A single lysine, standing where a loop gives way to a helix, marks one edge of the binding site on this ferritin-like domain-containing protein from Hymenobacter. It offers a charged tip, an aliphatic stem and an accessible backbone, and beside it stretches a largely nonpolar helical surface. A 64-residue minibinder covers this site with its first two helices and the loop between them. All structures and binding effects described here come from calculation, and none has been measured.

Target sequence: MNQQALKDLIKTALSALQSGGEVGAKATADALKAATNPDLRAALNQDIEVAKDWTKRIEAAIAEVGGVPSQDNKIVEAHYEVSKETQKEAETETVRDLGIISSAQLSLLYWVASFGTLREYAEAAGYTQTAQAMQQSLHEAKQADEQYTAIAKSILATK

Starting binder: MSDVDEIRLQLAILFAFPTELTEEEKERVGNSFAQAIAKVFGLSLEEATELFRDAMDEVEELRS

Here is the predicted structure of the unmutated complex.
């Protein structure tokens, strides 16, 4: 493994996660305004609080690696543009709530993959604090995904 | 870095260590995000999928 190329990739990844976290936080707040199911609203509120922890961990990781280039996370931006259109097109509050859940779970799969990849890269590069932080965020992302699955099943069972 | 180059790199990061996602999860997120990228950036789905393949080739070069 080329160590300088690995470190450059880690910096690019952290910049993408910082930008994606900012986009995701705004999108989650907007989804909360649109959501009607009480359990979904509670899960979205919890995600807003967890995202603050992710932001702090990403900031600490950026400090450990010595800074990162600025960039926009085009993937997360595109995802949430589609999510906003889906919310507008929803025929009922229940369909909108299920669409919000689907969008949130797709985002969480993105975060799970990204945190897992960055944990492995950081470990290989010797960025131990970054690797530990990514492992914690990975765990939290998996828990949130399971919670959304349970909420979706509950909605479908009662509607 | 161009928007296309940034998207390619971000896709490579997403799948470089896919052991955290099942194959079904990788297909689900990859398909959904490729469709979103195609729609928002005015690309065909084929073009968006090609960004993924180019990104995977870049990751393989870094790992060799």
């Amino acid at each position: 493994m080329n160590q300088q190329a690995l470190k450059d990739l880690i910096k690019t990844a952290l910049s993408a996660l910082q930008s994606g976290g900012e986009v995701g936080a705004k999108a989650t707040a907007d989804a909360l305004k649109a959501a009607t199911n009480p359990d979904l609203r509670a899960a979205l509120n919890q995600d807003i609080e967890v995202a603050k922890d992710w932001t702090k961990r990403i900031e600490a990781a950026i400090a450990e690696v010595g800074g990162v280039p600025s960039q926009d996370n085009k993937i997360v931006e595109a995802h949430y543009e589609v999510s906003k259109e889906t919310q507008k097109e929803a025929e009922t509050e229940t369909v909108r709530d299920l669409g919000i859940i689907s969008s949130a779970q797709l985002s969480l799969l993105y975060w799970v993959a990204s945190f897992g990849t960055l944990r492995e890269y950081a470990e290989a590069a010797g960025y131990t604090q970054t690797a530990q932080a990514m492992q914690q965020s990975l765990h939290e992302a998996k828990q949130a995904d399971e919670q959304y699955t349970a909420i979706a099943k509950s909605i479908l069972a009662t509607k | 870095m161009s928007d296309v180059d940034e998207i390619r790199l971000q896709l490579a990061i997403l799948f470089a260590f896919p052991t955290e996602l099942t194959e079904e999860e990788k297909e689900r997120v990859g398909n959904s995000f490729a469709q979103a990228i195609a729609k928002v950036f005015g690309l065909s789905l084929e073009e968006a999928t090609e960004l993924f393949r180019d990104a995977m080739d870049e990751v393989e070069e870094l790992r060799s």

Each step edits the binder and is compared with the working design, the best sequence up to that point.

## Step 1: E20D

E20D outperforms the starting design in silico and becomes the working design. In the binder's loop, Asp20 keeps the glutamate's salt bridges to target Arg119 and Lys142 and its contact with Leu138, while adding a backbone hydrogen bond to Lys142. The shorter acid may let the loop sit closer to this basic patch. Binder Ile37 also reaches target Ile75, and binder Lys39 pairs with target Glu85.

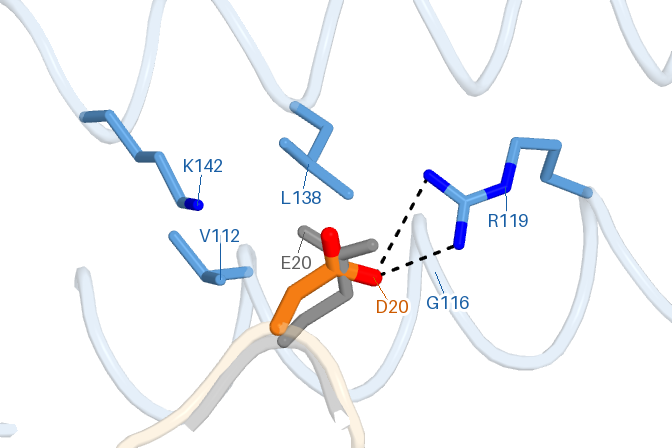
E20D, with the old side chain gray, the new one orange, and target residues including Arg119, Leu138 and Lys142 blue. In every panel, a dashed line is a polar contact in that particular model; the text goes by what most predictions agree on, which may be fewer bonds.

## Step 2: E6D and S64Q

E6D with S64Q leaves the prediction about level and is not retained. In helix 1, Asp6 preserves the salt bridge to target Lys74 but no longer lies against it, while the binder's last residue loses a glancing contact with target Met1. Neither lost contact appears important.

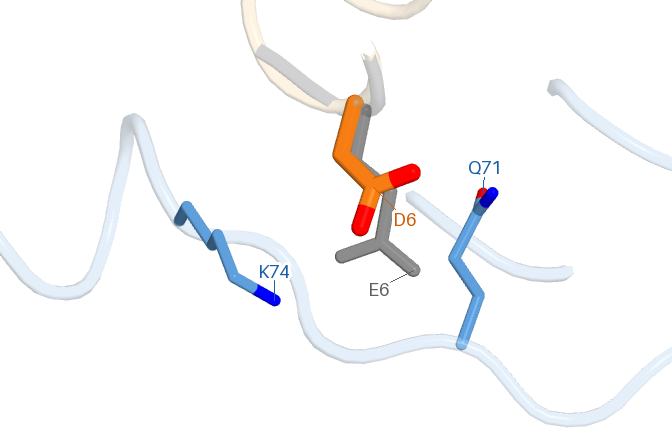
E6D beside target Gln71 and Lys74.

## Step 3: I13R and F33M

The calculation strongly disfavors I13R with F33M. Binder Ile13 normally rests on target Thr12 and Ala13, and Phe33, in helix 2, on target Ile75, His79 and Tyr110. The variant cannot be placed reliably, so the new charge and the missing ring both remain possible causes.

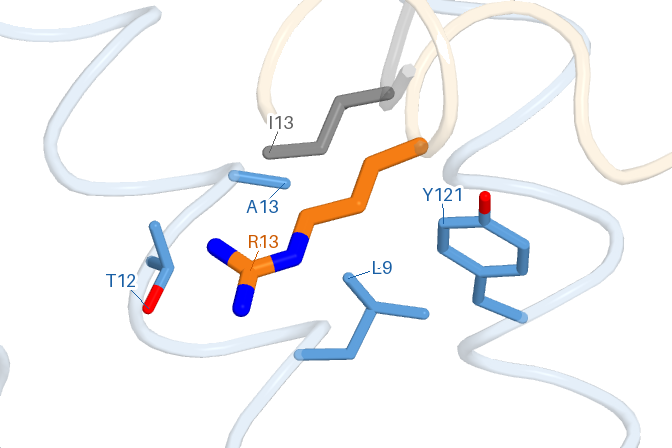
I13R among target Leu9, Thr12, Ala13 and Tyr121.

## Step 4: I7L and P18N

For I7L with P18N, the predicted effect is negative. Binder Leu7 only grazes target Lys74 and Ile75, where isoleucine sat firmly against the lysine, and binder Glu6 loses its salt bridge there. Loop residue Asn18 gains contact with target Ala113, apparently too little to offset looser packing or the loss of proline's rigidity.

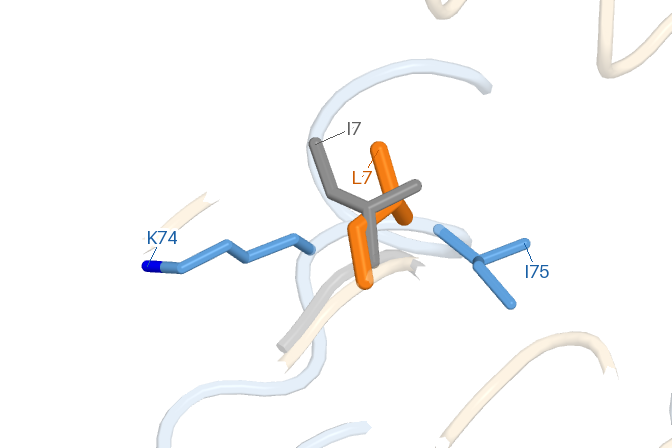
I7L next to target Lys74 and Ile75.

## Step 5: E6P and Q10K

Together, E6P and Q10K underperform badly in silico. The working design's Gln10 hydrogen-bonds to target Gln71 and the backbone of Asp72, Lys74 and Ile75, while its Glu6 pairs with Lys74. No dependable binding mode emerges for the variant. Lysine cannot both donate and accept hydrogen bonds as an amide does, and proline may distort helix 1.

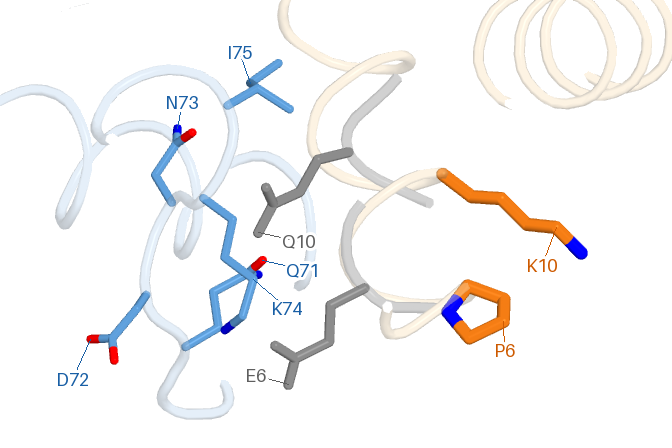
Q10K and E6P, laid onto the earlier design's pose, near target Gln71 through Ile75.

## Step 6: A16T and S32L

A16T with S32L has a large negative predicted effect. Binder Ala16 lies against target Tyr121, and binder Ser32 against target Leu106. Either branched replacement might fit poorly, but the variant's position is too uncertain to tell.

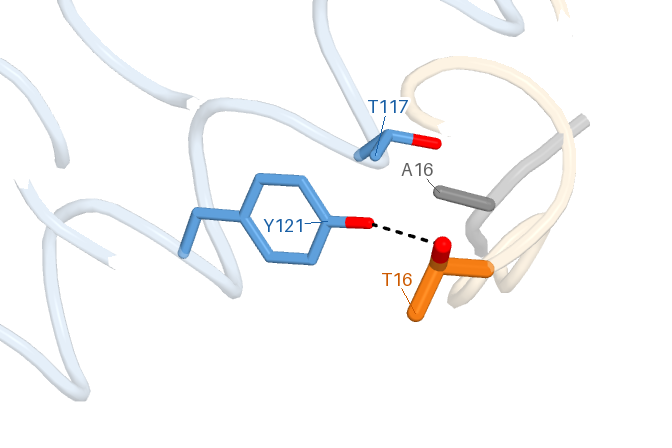
A16T beside target Thr117 and Tyr121.

## Step 7: L14Y and V29K

The pair L14Y and V29K is heavily disfavored by the calculation. Binder Leu14 and Val29 both meet target Tyr110, and the valine also covers Leu109. No credible complex results, plausibly because this nonpolar patch must now take a bulky phenol and a charge.

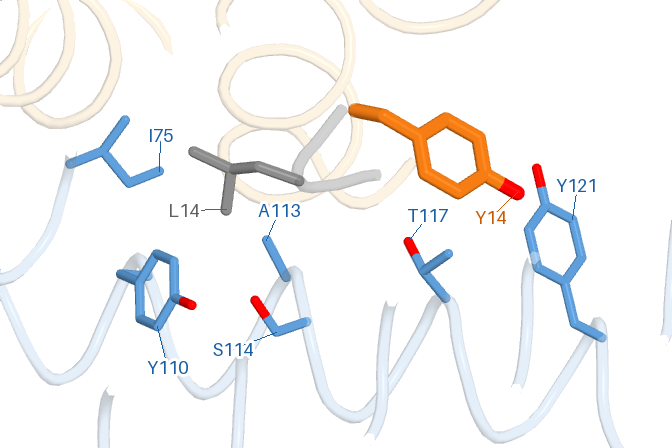
L14Y, laid onto the earlier design's pose, near target Tyr110, Ala113, Ser114 and Thr117.

## Step 8: I13R

Alone, I13R underperforms in silico. Binder Arg13 stays against target Thr12 and Ala13 and hydrogen-bonds to the threonine, while the backbone bond to target Thr117 disappears. A long, charged side chain probably suits this close approach poorly. The penalty is milder than in step 3, suggesting that F33M added to that loss.

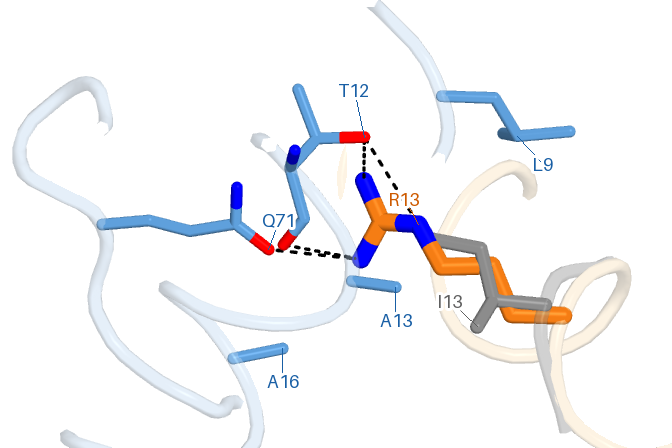
I13R near target Leu9, Thr12, Ala13 and Gln71.

## Step 9: L9Y and I37Y

With L9Y and I37Y, the predicted effect is sharply negative. The original aliphatic residues touch target Thr12 and Ile75, respectively. Tyrosines may be too large for these spaces, although there is no trustworthy arrangement to inspect.

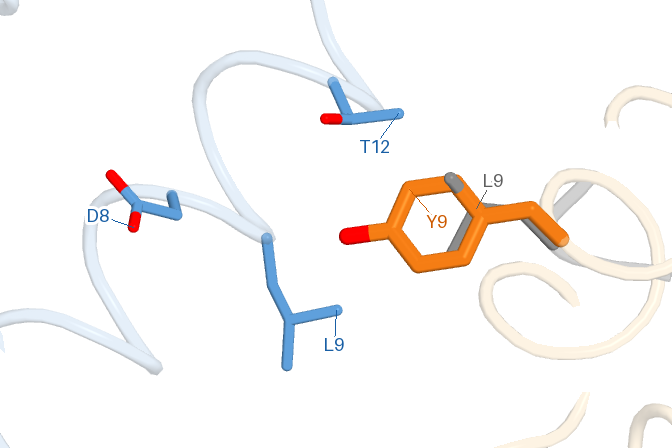
L9Y opposite target Asp8, Leu9 and Thr12.

## Step 10: I13A and F33Y

I13A with F33Y outperforms the working design by a wide margin in silico, and both edits are carried forward. Binder Ala13 still touches target Thr12 and Ala13, though without the backbone bond to Thr117, and binder Tyr33 keeps the ring's contacts with target Ile75, His79 and Tyr110.

The gains lie nearby, in hydrogen bonds from the backbones of binder Ala12 and Leu14 to target Tyr121 and Ser114, and from binder Ser32 to target His79. Meanwhile, binder Gln10 releases target Gln71 and Asn73, and Leu14 leaves Tyr110. A smaller residue 13 may let helix 1 resettle, but the two edits' contributions cannot be separated.

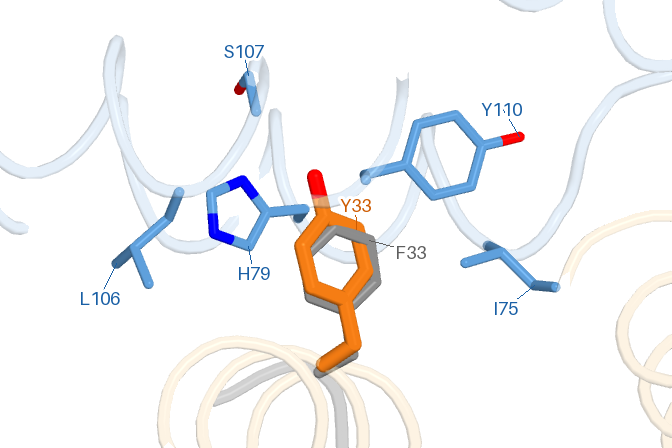
F33Y among target Ile75, His79, Leu106 and Tyr110.

## Step 11: E6M

E6M is neutral in the calculation and is set aside. Methionine leans on target Lys74 as the glutamate does, suggesting that binder position 6 does not need a charge.

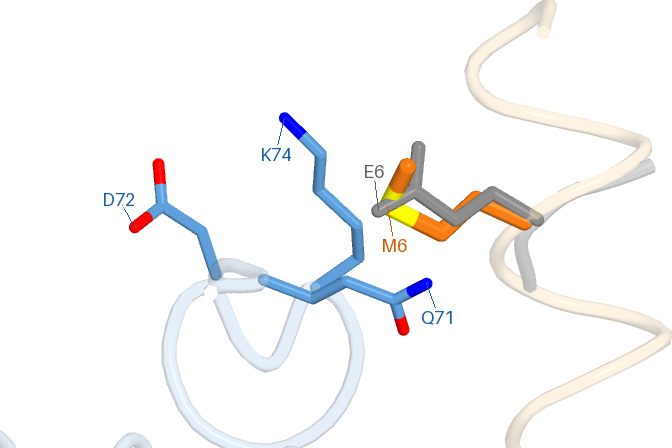
E6M near target Gln71, Asp72 and Lys74.

## Step 12: F17Y and S32W

The predicted effect of F17Y with S32W is positive, and the pair joins the working design. Binder Tyr17 reproduces phenylalanine's contacts with target Thr117, Glu120 and Tyr121. Binder Trp32 retains the hydrogen bond to target His79 and the contact with Leu106, and spreads over His79 and Val82. Binder Tyr33 now also bonds to the backbone of target Leu106. The broader coverage may help, though neither edit is tested alone.

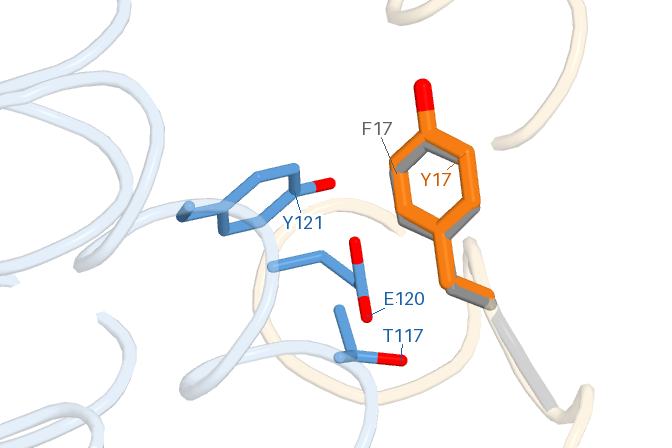
F17Y against target Thr117, Glu120 and Tyr121.

## Step 13: L14D and R28Q

L14D with R28Q underperforms severely in silico. The working design nestles Leu14 among target Ala13, Leu17 and Ser114, with Arg28 lying on target Leu106. The variant finds no well-defined placement. Burying a carboxylate in the leucine's niche is the likelier cost, but R28Q may contribute.

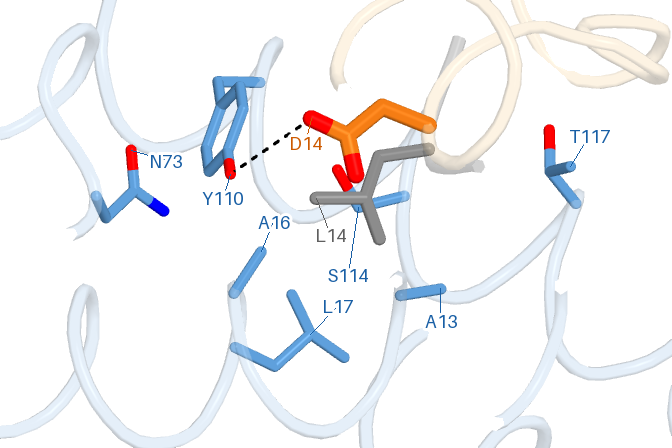
L14D among target Ala13, Leu17, Ser114 and Thr117.

## Step 14: Y17L and W32S

Combining Y17L with W32S makes little predicted difference, so the working design stands. Binder Leu17 keeps the tyrosine's partners, whereas Ser32 retains target Leu106 but gives up His79 and Val82. New contacts from binder Phe15 to target Ala113 and from binder Val29 to target Tyr110 may compensate. Neither ring seems indispensable.

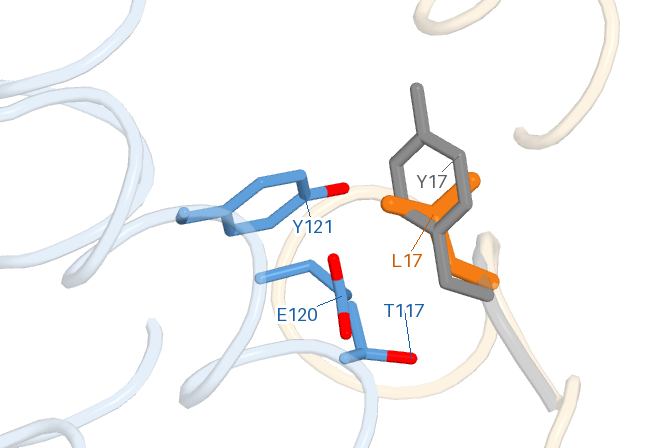
Y17L beside target Thr117, Glu120 and Tyr121.

## Step 15: Y17L and F41N

Paired with F41N, Y17L is strongly disfavored by the calculation. Binder Phe41 ordinarily lies along target Lys74, and the variant's binding mode is unresolved. Since Leu17 is tolerated in step 14, suspicion falls on the small, polar Asn41, although the differing residue 32 clouds the comparison.

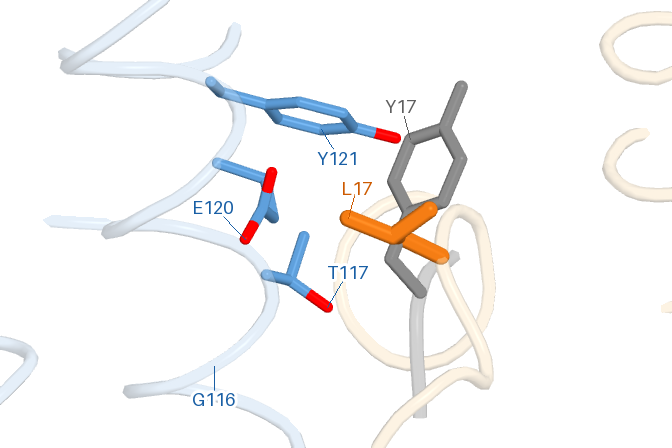
Y17L near target Gly116, Thr117, Glu120 and Tyr121.

## Step 16: A12W and Y33L

A12W with Y33L has a negative predicted effect. Binder Trp12 adds contact with target Met1 and Leu9, while binder Leu62 loses target Ala5. Leu33 keeps the tyrosine's packing partners but cannot hydrogen-bond to the backbone of target Leu106. Losing the phenol, or displacing helix 3, may outweigh the added surface.

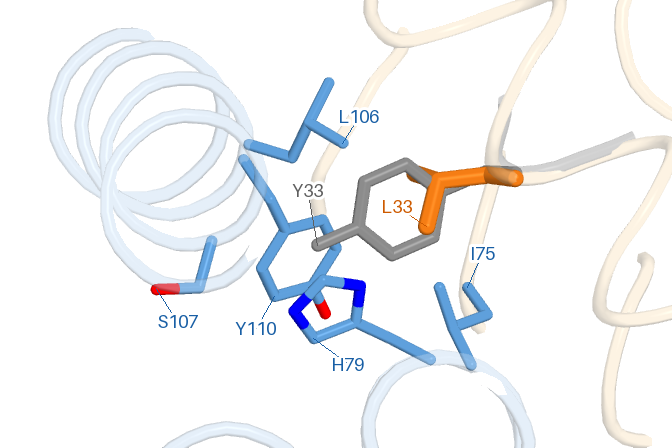
Y33L among target Ile75, His79, Leu106 and Tyr110.

## Step 17: R28P

R28P comes out roughly even in silico and is not adopted. Binder Pro28 abandons the arginine's contact with target Leu106, and small gains and losses occur elsewhere. That contact seems dispensable, and proline may be tolerated because it falls early in helix 2.

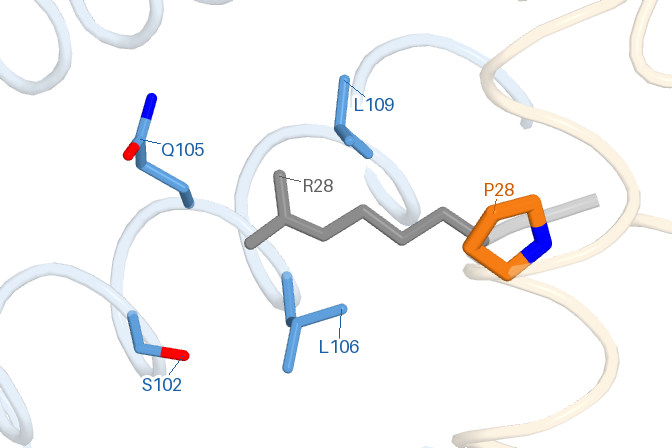
R28P opposite target Ser102, Gln105, Leu106 and Leu109.

## Step 18: L11F and Y33W

For L11F with Y33W, the predicted effect is strongly negative. Both new binder rings still meet target Ile75, but Trp33 loses target His79 and the bond to the Leu106 backbone. Binder Phe15 also leaves target Tyr110 as Leu14 moves onto it. Enlarging two residues around the same isoleucine may overcrowd the interface.

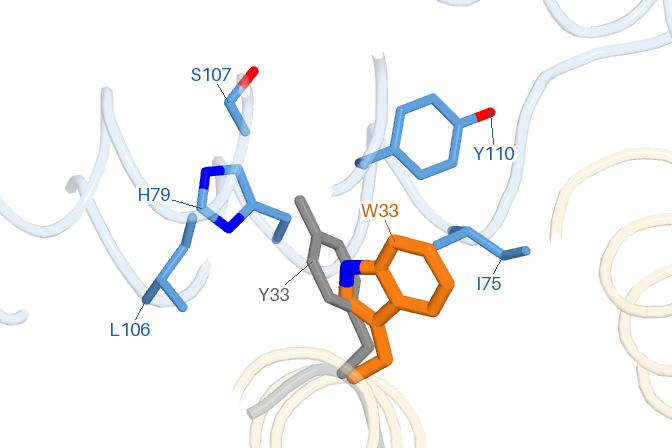
Y33W near target Ile75, His79, Leu106 and Tyr110.

## Step 19: Q10A

Q10A greatly underperforms in silico. Alanine removes the binder amide that hydrogen-bonds to target Gln71 and the backbone of Asp72 and Lys74, and the complex no longer has a reliable geometry. As a lone edit, it points to Gln10 as an anchor, consistent with step 5.

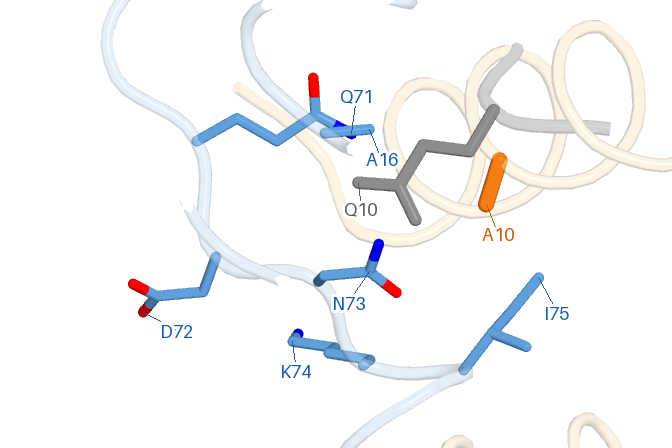
Q10A beside target Ala16 and Gln71 through Ile75.

## What the target asks of a binder

The best design is that of step 12, carrying I13A, F17Y, E20D, S32W and F33Y. It far outperforms the start in silico, and its interface is predicted with confidence.

Final binder: MSDVDEIRLQLAALFAYPTDLTEEEKERVGNWYAQAIAKVFGLSLEEATELFRDAMDEVEELRS

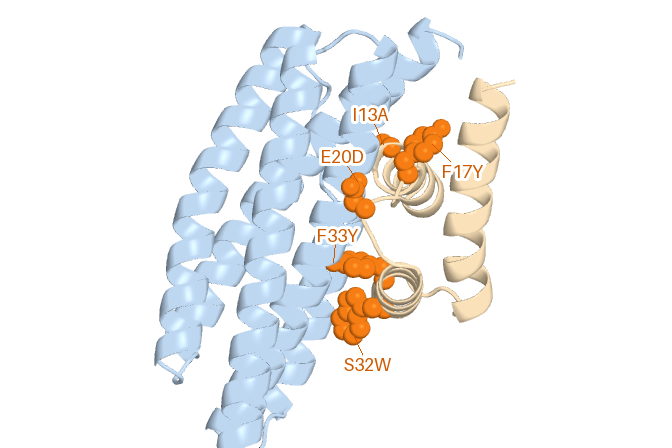
The final complex, with the target pale blue, the binder pale orange and side chains that differ from the start as orange spheres.

The predictions favor a glutamine at binder position 10 to engage the target backbone around Lys74, and aspartate over glutamate at 20, facing target Arg119 and Lys142. Evidence from paired edits is less direct. It supports tyrosine at 33 against target Ile75, His79 and Tyr110, a small residue at 13, leucine at 14, and Ile7 and Phe41 flanking target Lys74. Tyrosine at 17 with tryptophan at 32 is favored, although leucine with serine does about as well. Positions 6, 28 and 64 appear permissive.

The calculations argue against removing the amide at 10 or placing arginine at 13. More tentatively, they discourage charges at 14 and 29, a small polar residue at 41, aromatic bulk at 9, 11 and 37, and either an aliphatic residue or tryptophan at 33.